Minibinder designs against a Shinella Ada metal-binding domain-containing protein

The target is an Ada metal-binding domain-containing protein from Shinella.

Target sequence, possibly one domain of the protein: MDNQDDDRLWTALTERDKGQDGVYAVASSGIYCRFGCPSRPPLRKNVRFYAAAAEASDAGYRACKRCKPDQPAARICQVRSKPDRF

Starting minibinder sequence: MTAKEFARIIARAARSVKASSWDEFYERVEDRVLREAKAQGLSEEEFQILWYANQDFIEMLYEELAAQ

Modelled complex:
Amino acid sequence: MDNQDDDRLWTALTERDKGQDGVYAVASSGIYCRFGCPSRPPLRKNVRFYAAAAEASDAGYRACKRCKPDQPAARICQVRSKPDRF
Amino acid sequence: MTAKEFARIIARAARSVKASSWDEFYERVEDRVLREAKAQGLSEEEFQILWYANQDFIEMLYEELAAQ
């Protein structure tokens, strides 16, 4: 993966950008997370980026129990987040 | 530190926290366990390995407390 792509994805990880597609996997712990996971950020050297949850699962990682990246996010977005205006 | 010892630290922390949600429970237990892990000399990487290996156990503890 390109250094620029990794830098942008790492920024999305640290900013918890729920709009970022894909998942990240943590080699030291064996889990993968969706962007926006509320857990402590992992060490960057341990992070691998995958385009989809299935790819991380195929690589041997398991789904994080906090952000549940193996479940559809559509339920989370359905009637979510009213605008900040009144 | 062994997996059994780490799990015992988690269970002790789980019994001592007050929380109204899964996310709050997880964070409060993590804070307590992290503090003890640092006191025992674990690195951040060692802590992450043990902590994330126990996610299912932590969830089970939360569910047991919520059922009471």

All structures and binding outcomes here are computational predictions, and none comes from an assay.

Design 1 is Gln48Trp. Engagement of the target is predicted to persist essentially unchanged. Binder Gln48, in helix 3, hydrogen-bonds to the backbone of target Pro41, whereas the tryptophan lies against target Arg40. The salt bridge from binder Glu30 to that arginine also disappears, so the new packing may simply offset the lost polar contacts. The starting design remains the running best.

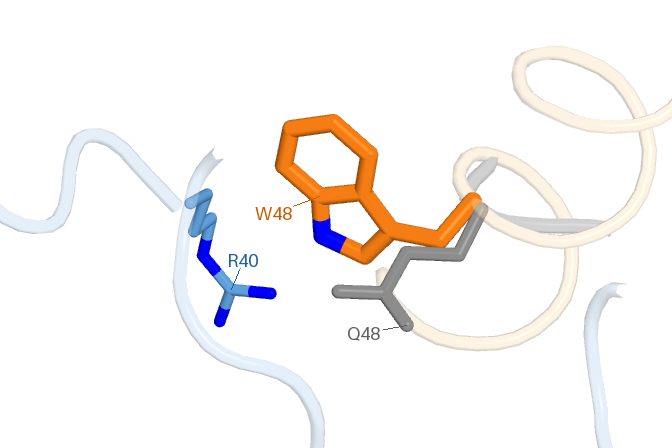
Gln48Trp beside target Arg40, with the old binder laid onto the new pose, the old side chain gray, the new one orange and the target blue. Dashes in these pictures mark polar contacts in a single prediction; a bond that most other predictions lack is treated as absent in the text.

For design 2, consider Gln48Val. Relative to the running best, predicted affinity is raised. Valine gives up the hydrogen bond to target Pro41 and settles against target Pro42 and Leu43, a nonpolar patch that plausibly suits a compact hydrocarbon side chain. Elsewhere, binder Phe47 meets target Arg40, binder Ile49 reaches target Leu43, and binder Lys38 hydrogen-bonds to the backbone of target Phe86. Val48 is carried forward.

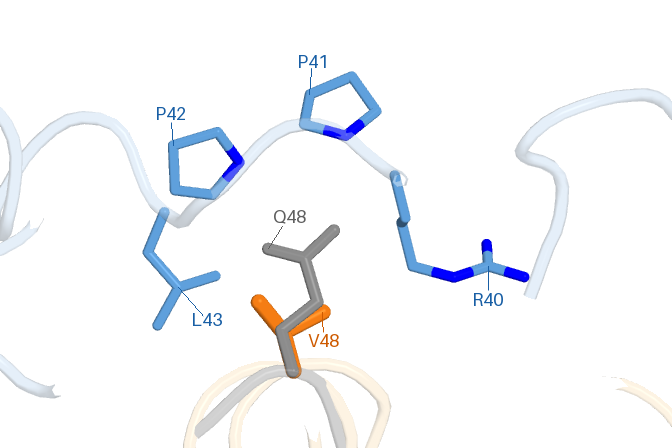
Gln48Val with target Arg40, Pro41, Pro42 and Leu43, the old binder laid onto the new pose.

Design 3, Ala3Arg vs. the running best: equivalent in predicted binding. This position is in binder helix 1, and neither alanine nor the much longer arginine keeps any contact with the target. Ala3 stays.

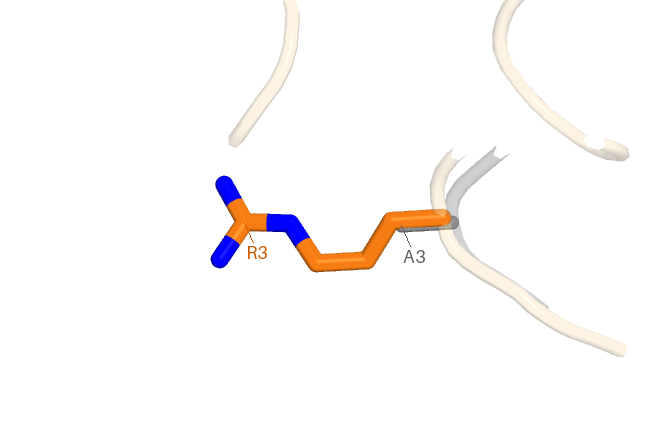
Ala3Arg, with no target residue near enough to draw.

In design 4, the Lys38Arg variant, modelled recognition of the target is poorer than in the running best. Binder Lys38, in helix 2, rests against target Phe86 and hydrogen-bonds to its backbone. Arginine keeps the charge but finds no lasting partner, and binder Val48 loses touch with target Leu43. The broader guanidinium group may fit this pose less well than an amine. Lys38 stays.

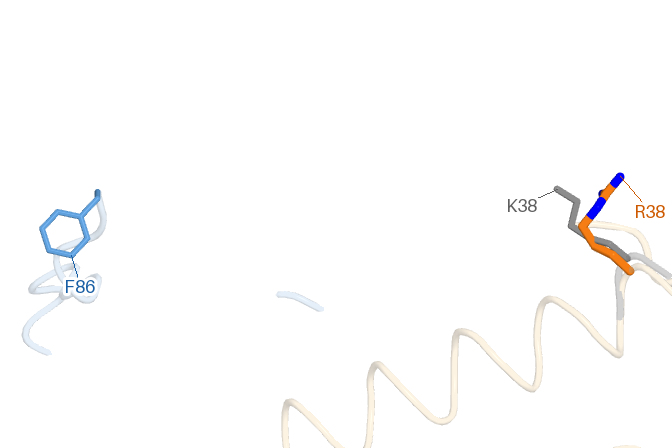
Lys38Arg with target Phe86.

Design 5 is Glu27Asp. Computed engagement of the target holds about level. Binder Glu27, in helix 2, lies along target Arg66, forms a salt bridge with it and hydrogen-bonds to target Ser81. The shorter aspartate keeps the salt bridge and trades the rest for contact with target Lys82, apparently an even exchange. The edit is not kept.

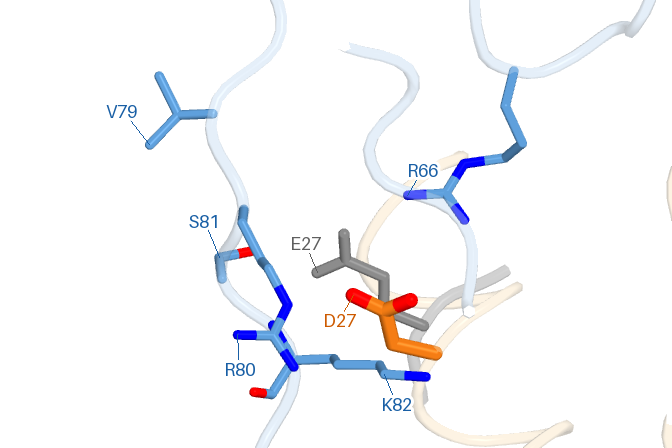
Glu27Asp with target Arg66 and the stretch from Val79 to Lys82.

For design 6, consider Gln55Glu. Predicted affinity is neither clearly raised nor lowered relative to the running best. In helix 3, binder Gln55 hydrogen-bonds to the backbone of target Lys65. Glutamate instead sits against target Arg62 and Lys65 and pairs its charge with Arg62. The pose moves, adding a salt bridge from binder Glu44 to target Arg40 and a backbone hydrogen bond between binder Tyr52 and target Arg62, while binder Leu34 and Lys38 let go of target Phe86. Gains and losses seem to cancel, and the running best stands.

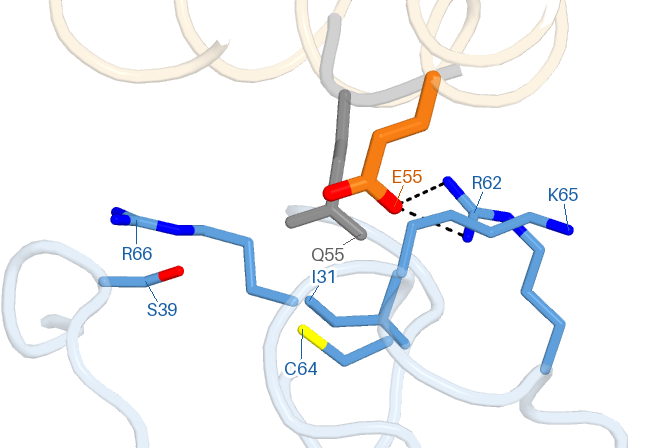
Gln55Glu among target residues including Arg62, Lys65 and Arg66.

Design 7, Tyr26Asp/Ser43Met/Glu59Gln vs. the running best: predicted to be far weaker. Before the edits, binder Tyr26 in helix 2 leans on target Arg66, binder Ser43 in a loop only grazes target Phe86, and binder Glu59 in helix 3 forms a salt bridge with target Lys65. The variant cannot be placed reliably on the target, so its contacts are unknown. Removing both an aromatic ring and a charge pair is a plausible cause, but no single edit can be blamed. All three are dropped.

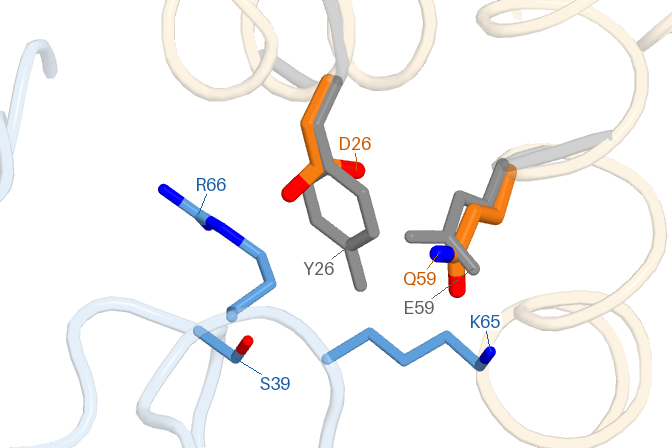
Tyr26Asp and Glu59Gln with target Ser39, Lys65 and Arg66, the variant laid onto the earlier design's pose.

In design 8, the Glu27Gly/Val48Gln/Gln55Glu variant, predicted recognition of the target is greatly improved over the running best. Binder Gly27 surrenders the salt bridge to target Arg66 and the hydrogen bond to target Ser81, and now only brushes Arg66. The restored binder Gln48 exchanges valine's nonpolar contacts for the hydrogen bond to the backbone of target Pro41. Binder Glu55 forms a salt bridge with target Arg62 and, like the glutamine before it, hydrogen-bonds to the backbone of target Lys65.

The binder also repositions. Its Trp22 meets target Lys65, and its Glu30 switches salt-bridge partner from target Arg40 to Arg66 while lying against Arg40. Contacts from binder Leu34 and Lys38 to target Phe86 are lost. Removing the acid at binder position 27 may free Arg66 for Glu30, but Glu27Gly is not isolated here. Gln55Glu alone was neutral and Gln48 earlier trailed valine, so the credit belongs to the combination. All three edits are carried forward.

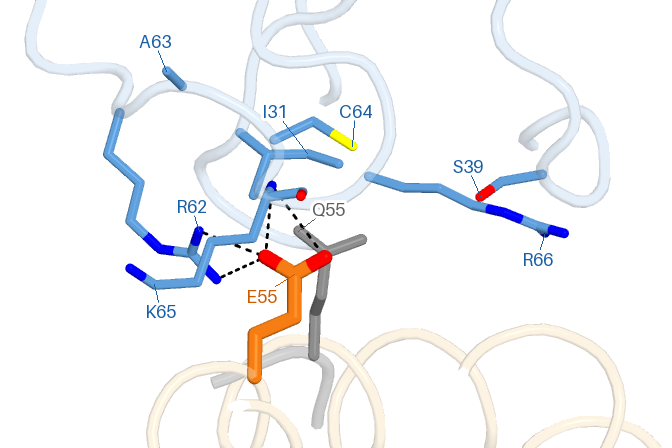
Gln55Glu in the three-edit variant, with target residues including Ile31, Ser39 and Arg62 through Arg66.

Design 9 is Tyr26Gln. Predicted engagement of the target wanes sharply. Glutamine still touches target Arg66, as the tyrosine does, but binder Trp22 loses its contact with target Lys65, and a new hydrogen bond from binder Tyr52 to target Ser39 does not compensate. An aromatic ring offers arginine a broad, electron-rich face and may also brace Trp22, roles a flexible amide would fill poorly. Tyr26 stays.

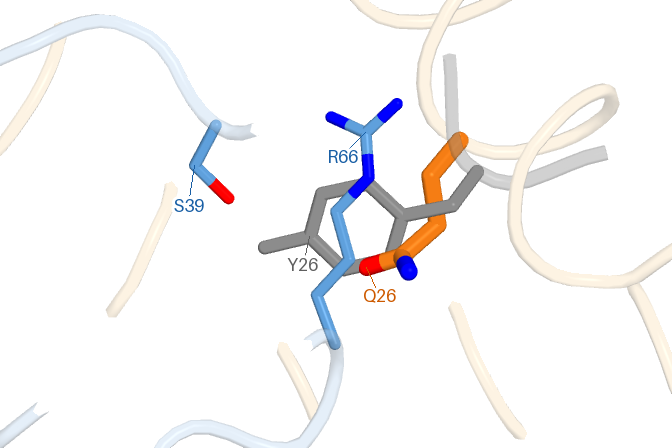
Tyr26Gln with target Ser39 and Arg66.

For design 10, consider Ile9Met. Relative to the running best, computed affinity is about the same. One hydrophobic side chain replaces another in binder helix 1, and neither has a lasting contact with the target. Ile9 stays.

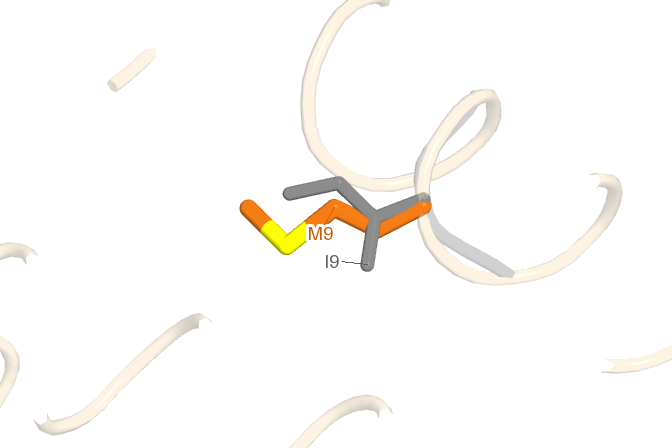
Ile9Met, with the old binder laid onto the new pose and no target residue close enough to show.

Design 11, Lys18Arg vs. the running best: equivalent in modelled binding. The swap preserves the positive charge in a binder loop, where neither residue engages the target. It is not kept.

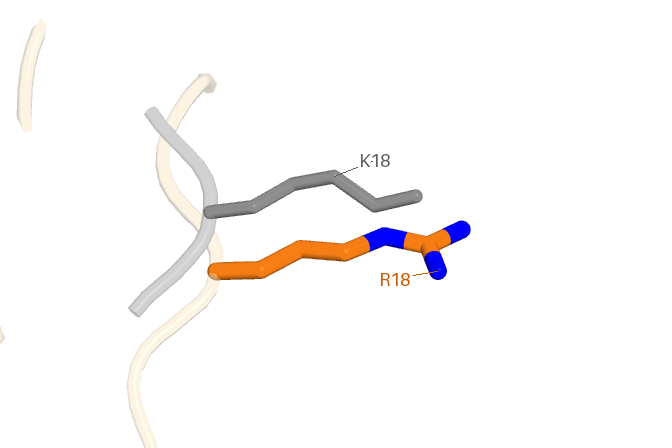
Lys18Arg, with no target residue in drawing range.

In design 12, the Ile49Asn variant, predicted recognition of the target is much poorer than in the running best. Binder Ile49, in helix 3, fits against target Ser28, whereas asparagine only skims Ser28 and Ser29. One helical turn away, binder Glu45 loses its salt bridge to target Lys45. Although the target serines are polar, this spot appears to reward nonpolar bulk more than a potential hydrogen-bond partner. Ile49 stays.

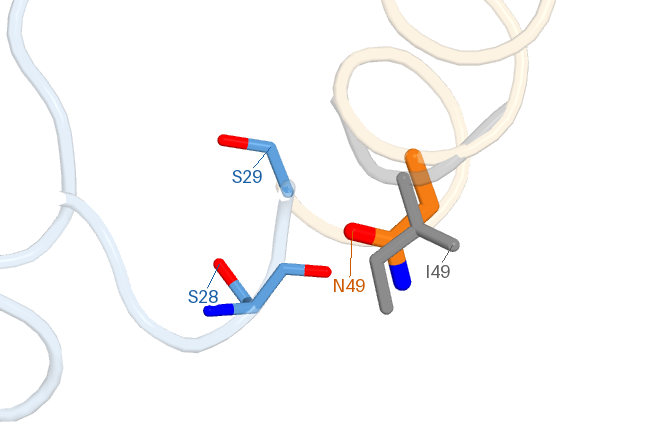
Ile49Asn with target Ser28 and Ser29.

Design 13 is Asp56Glu. Engagement of the target is expected to persist much as before. Binder Asp56, in helix 3, forms a salt bridge with target Lys65, while the longer glutamate makes only glancing contact. The loss may matter little because other binder residues, including Trp22 and Glu55, also hold that lysine. Asp56 stays.

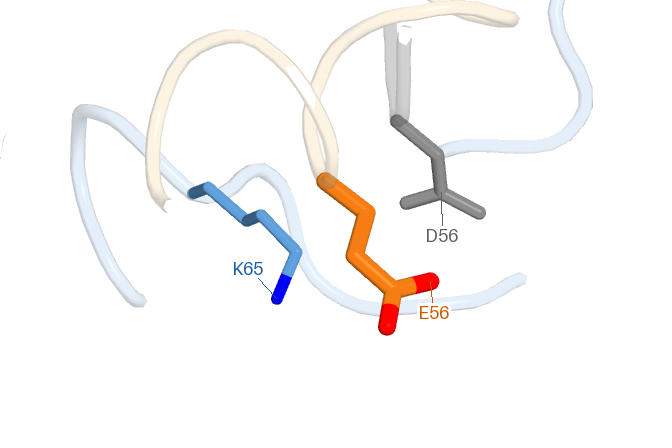
Asp56Glu with target Lys65.

For design 14, consider Glu24Arg. Predicted affinity is neither appreciably raised nor lowered against the running best. Reversing a charge could matter against so basic a site, but this position in binder helix 2 makes no sustained target contact with either side chain. The edit is dropped.

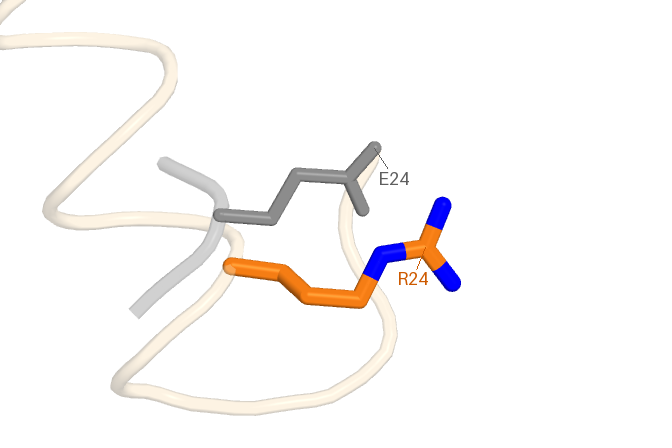
Glu24Arg, with no target residue near enough to appear.

Design 15, Gln48Trp vs. the running best: far weaker in predicted binding. The hydrogen bond to the backbone of target Pro41 goes, and the tryptophan hardly reaches target Arg40. The binder shifts, pulling its Glu30 and Leu34 off target Arg40 and its Glu45 off target Leu43, although its Glu59 gains a salt bridge with target Lys68. The same edit was neutral in design 1, where the ring could lie against Arg40, so the present pose seems less able to accommodate it. Gln48 stays.

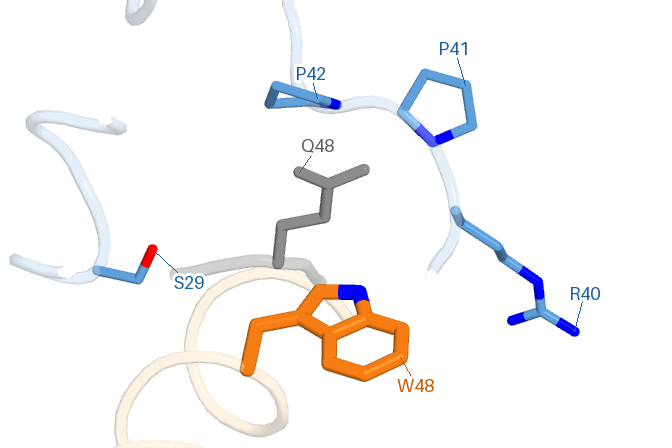
Gln48Trp with target Ser29, Arg40, Pro41 and Pro42.

In design 16, the Phe57Leu variant, computed recognition of the target is about equal to that of the running best. Although binder helix 3 supplies much of the interface, neither side chain at this position holds a contact with the target. Phe57 stays.

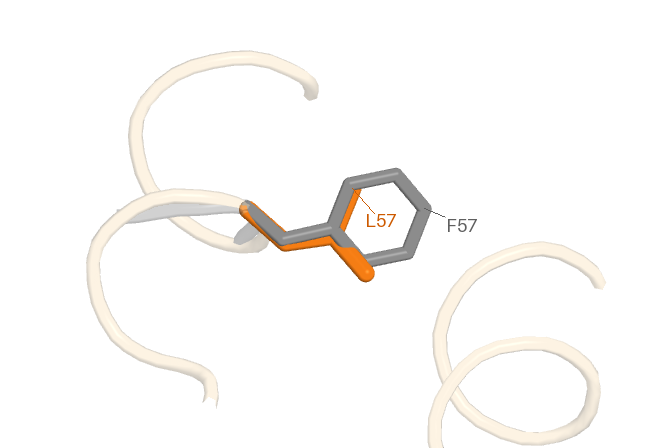
Phe57Leu, with no target residue close enough to draw.

Design 17 is Leu34Ala. Predicted engagement of the target intensifies. Binder Leu34, in helix 2, presses against target Arg40. Alanine scarcely reaches that arginine, and binder Phe47 now lies against it instead. Trimming the leucine may make room for the arginine to meet the aromatic ring, a more suitable partner for its flat, charged end. Ala34 is carried forward.

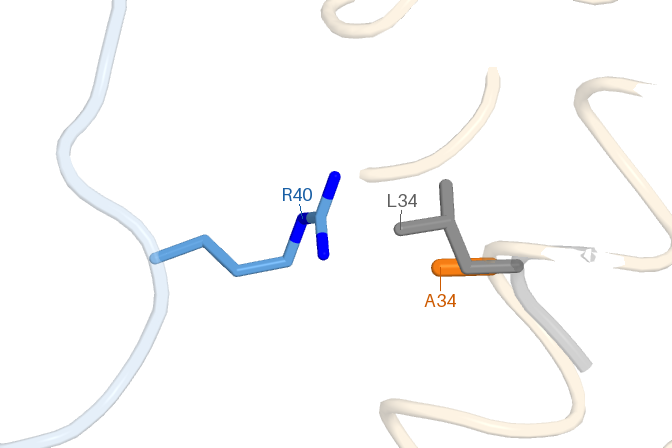
Leu34Ala with target Arg40.

For design 18, consider Met60Arg. Relative to the running best, modelled affinity is essentially unmoved. Neither methionine nor arginine at this position in binder helix 3 keeps contact with the target. Binder Ala34 settles against target Arg40, without evident benefit. Met60 stays.

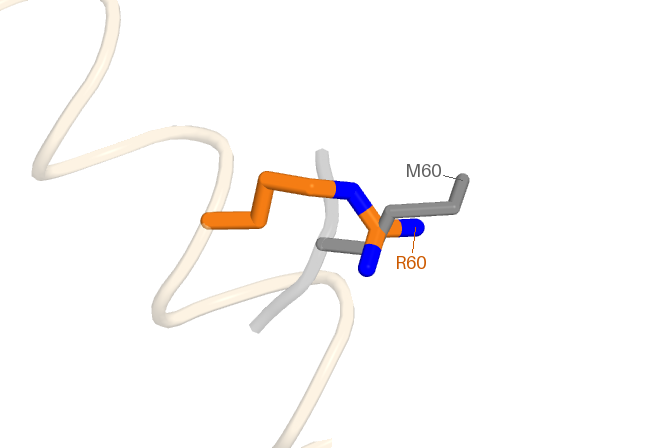
Met60Arg, with no target residue near enough to show.

The overall best is design 17, which is predicted to bind far better than the start and has a confidently modelled interface. Its net edits are Glu27Gly/Leu34Ala/Gln55Glu, since position 48 has returned to glutamine.

Final sequence: MTAKEFARIIARAARSVKASSWDEFYGRVEDRVAREAKAQGLSEEEFQILWYANEDFIEMLYEELAAQ

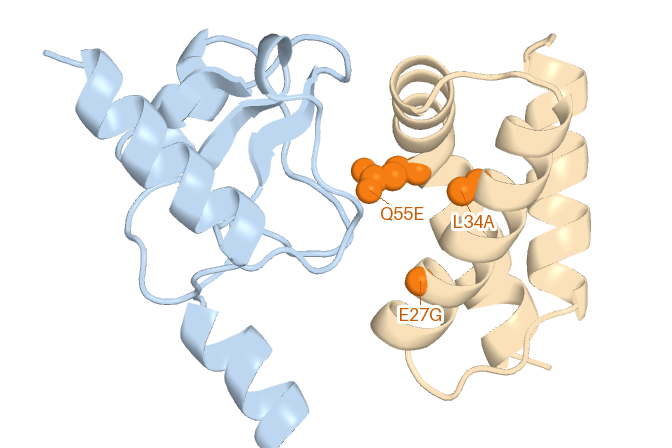
The whole final complex, with the target pale blue, the binder pale orange and the side chains that differ from the start as orange spheres.

The predictions favor a binder whose helices 2 and 3 meet this target's basic, mostly loop-built surface with well-placed acids. Binder Asp23 and Glu30 pair with target Arg66, binder Glu44 with target Arg40, and binder Glu45 with target Lys45. Further along, binder Glu55 pairs with target Arg62, and binder Asp56 and Glu59 with target Lys65. Not every salt bridge is needed: the one from Asp56 can go at little predicted cost, and the best design has glycine in place of the acid at position 27, alongside Gln48 and Glu55.

They also favor aromatic and nonpolar packing among those charges. Binder Tyr26 against target Arg66 and binder Ile49 against target Ser28 have the clearest support from single edits. Binder Trp22 on target Lys65, binder Phe47 on target Arg40, and binder Tyr52 on target Ser29 and Ile31 complete the modelled surface, though these positions are never edited. In the final pose, binder position 34 does better with a small side chain, and position 48 is well served by a glutamine that reaches the backbone of target Pro41.

The changes to avoid, by these predictions, are a polar, nonaromatic replacement for Tyr26 or Ile49 and a bulky tryptophan at position 48 in the final pose. Arginine at position 38 is also disfavored in the earlier pose that reaches target Phe86. The edits at binder positions 3, 9, 18, 24, 57 and 60, none of which holds a target contact, leave predicted binding about where it was.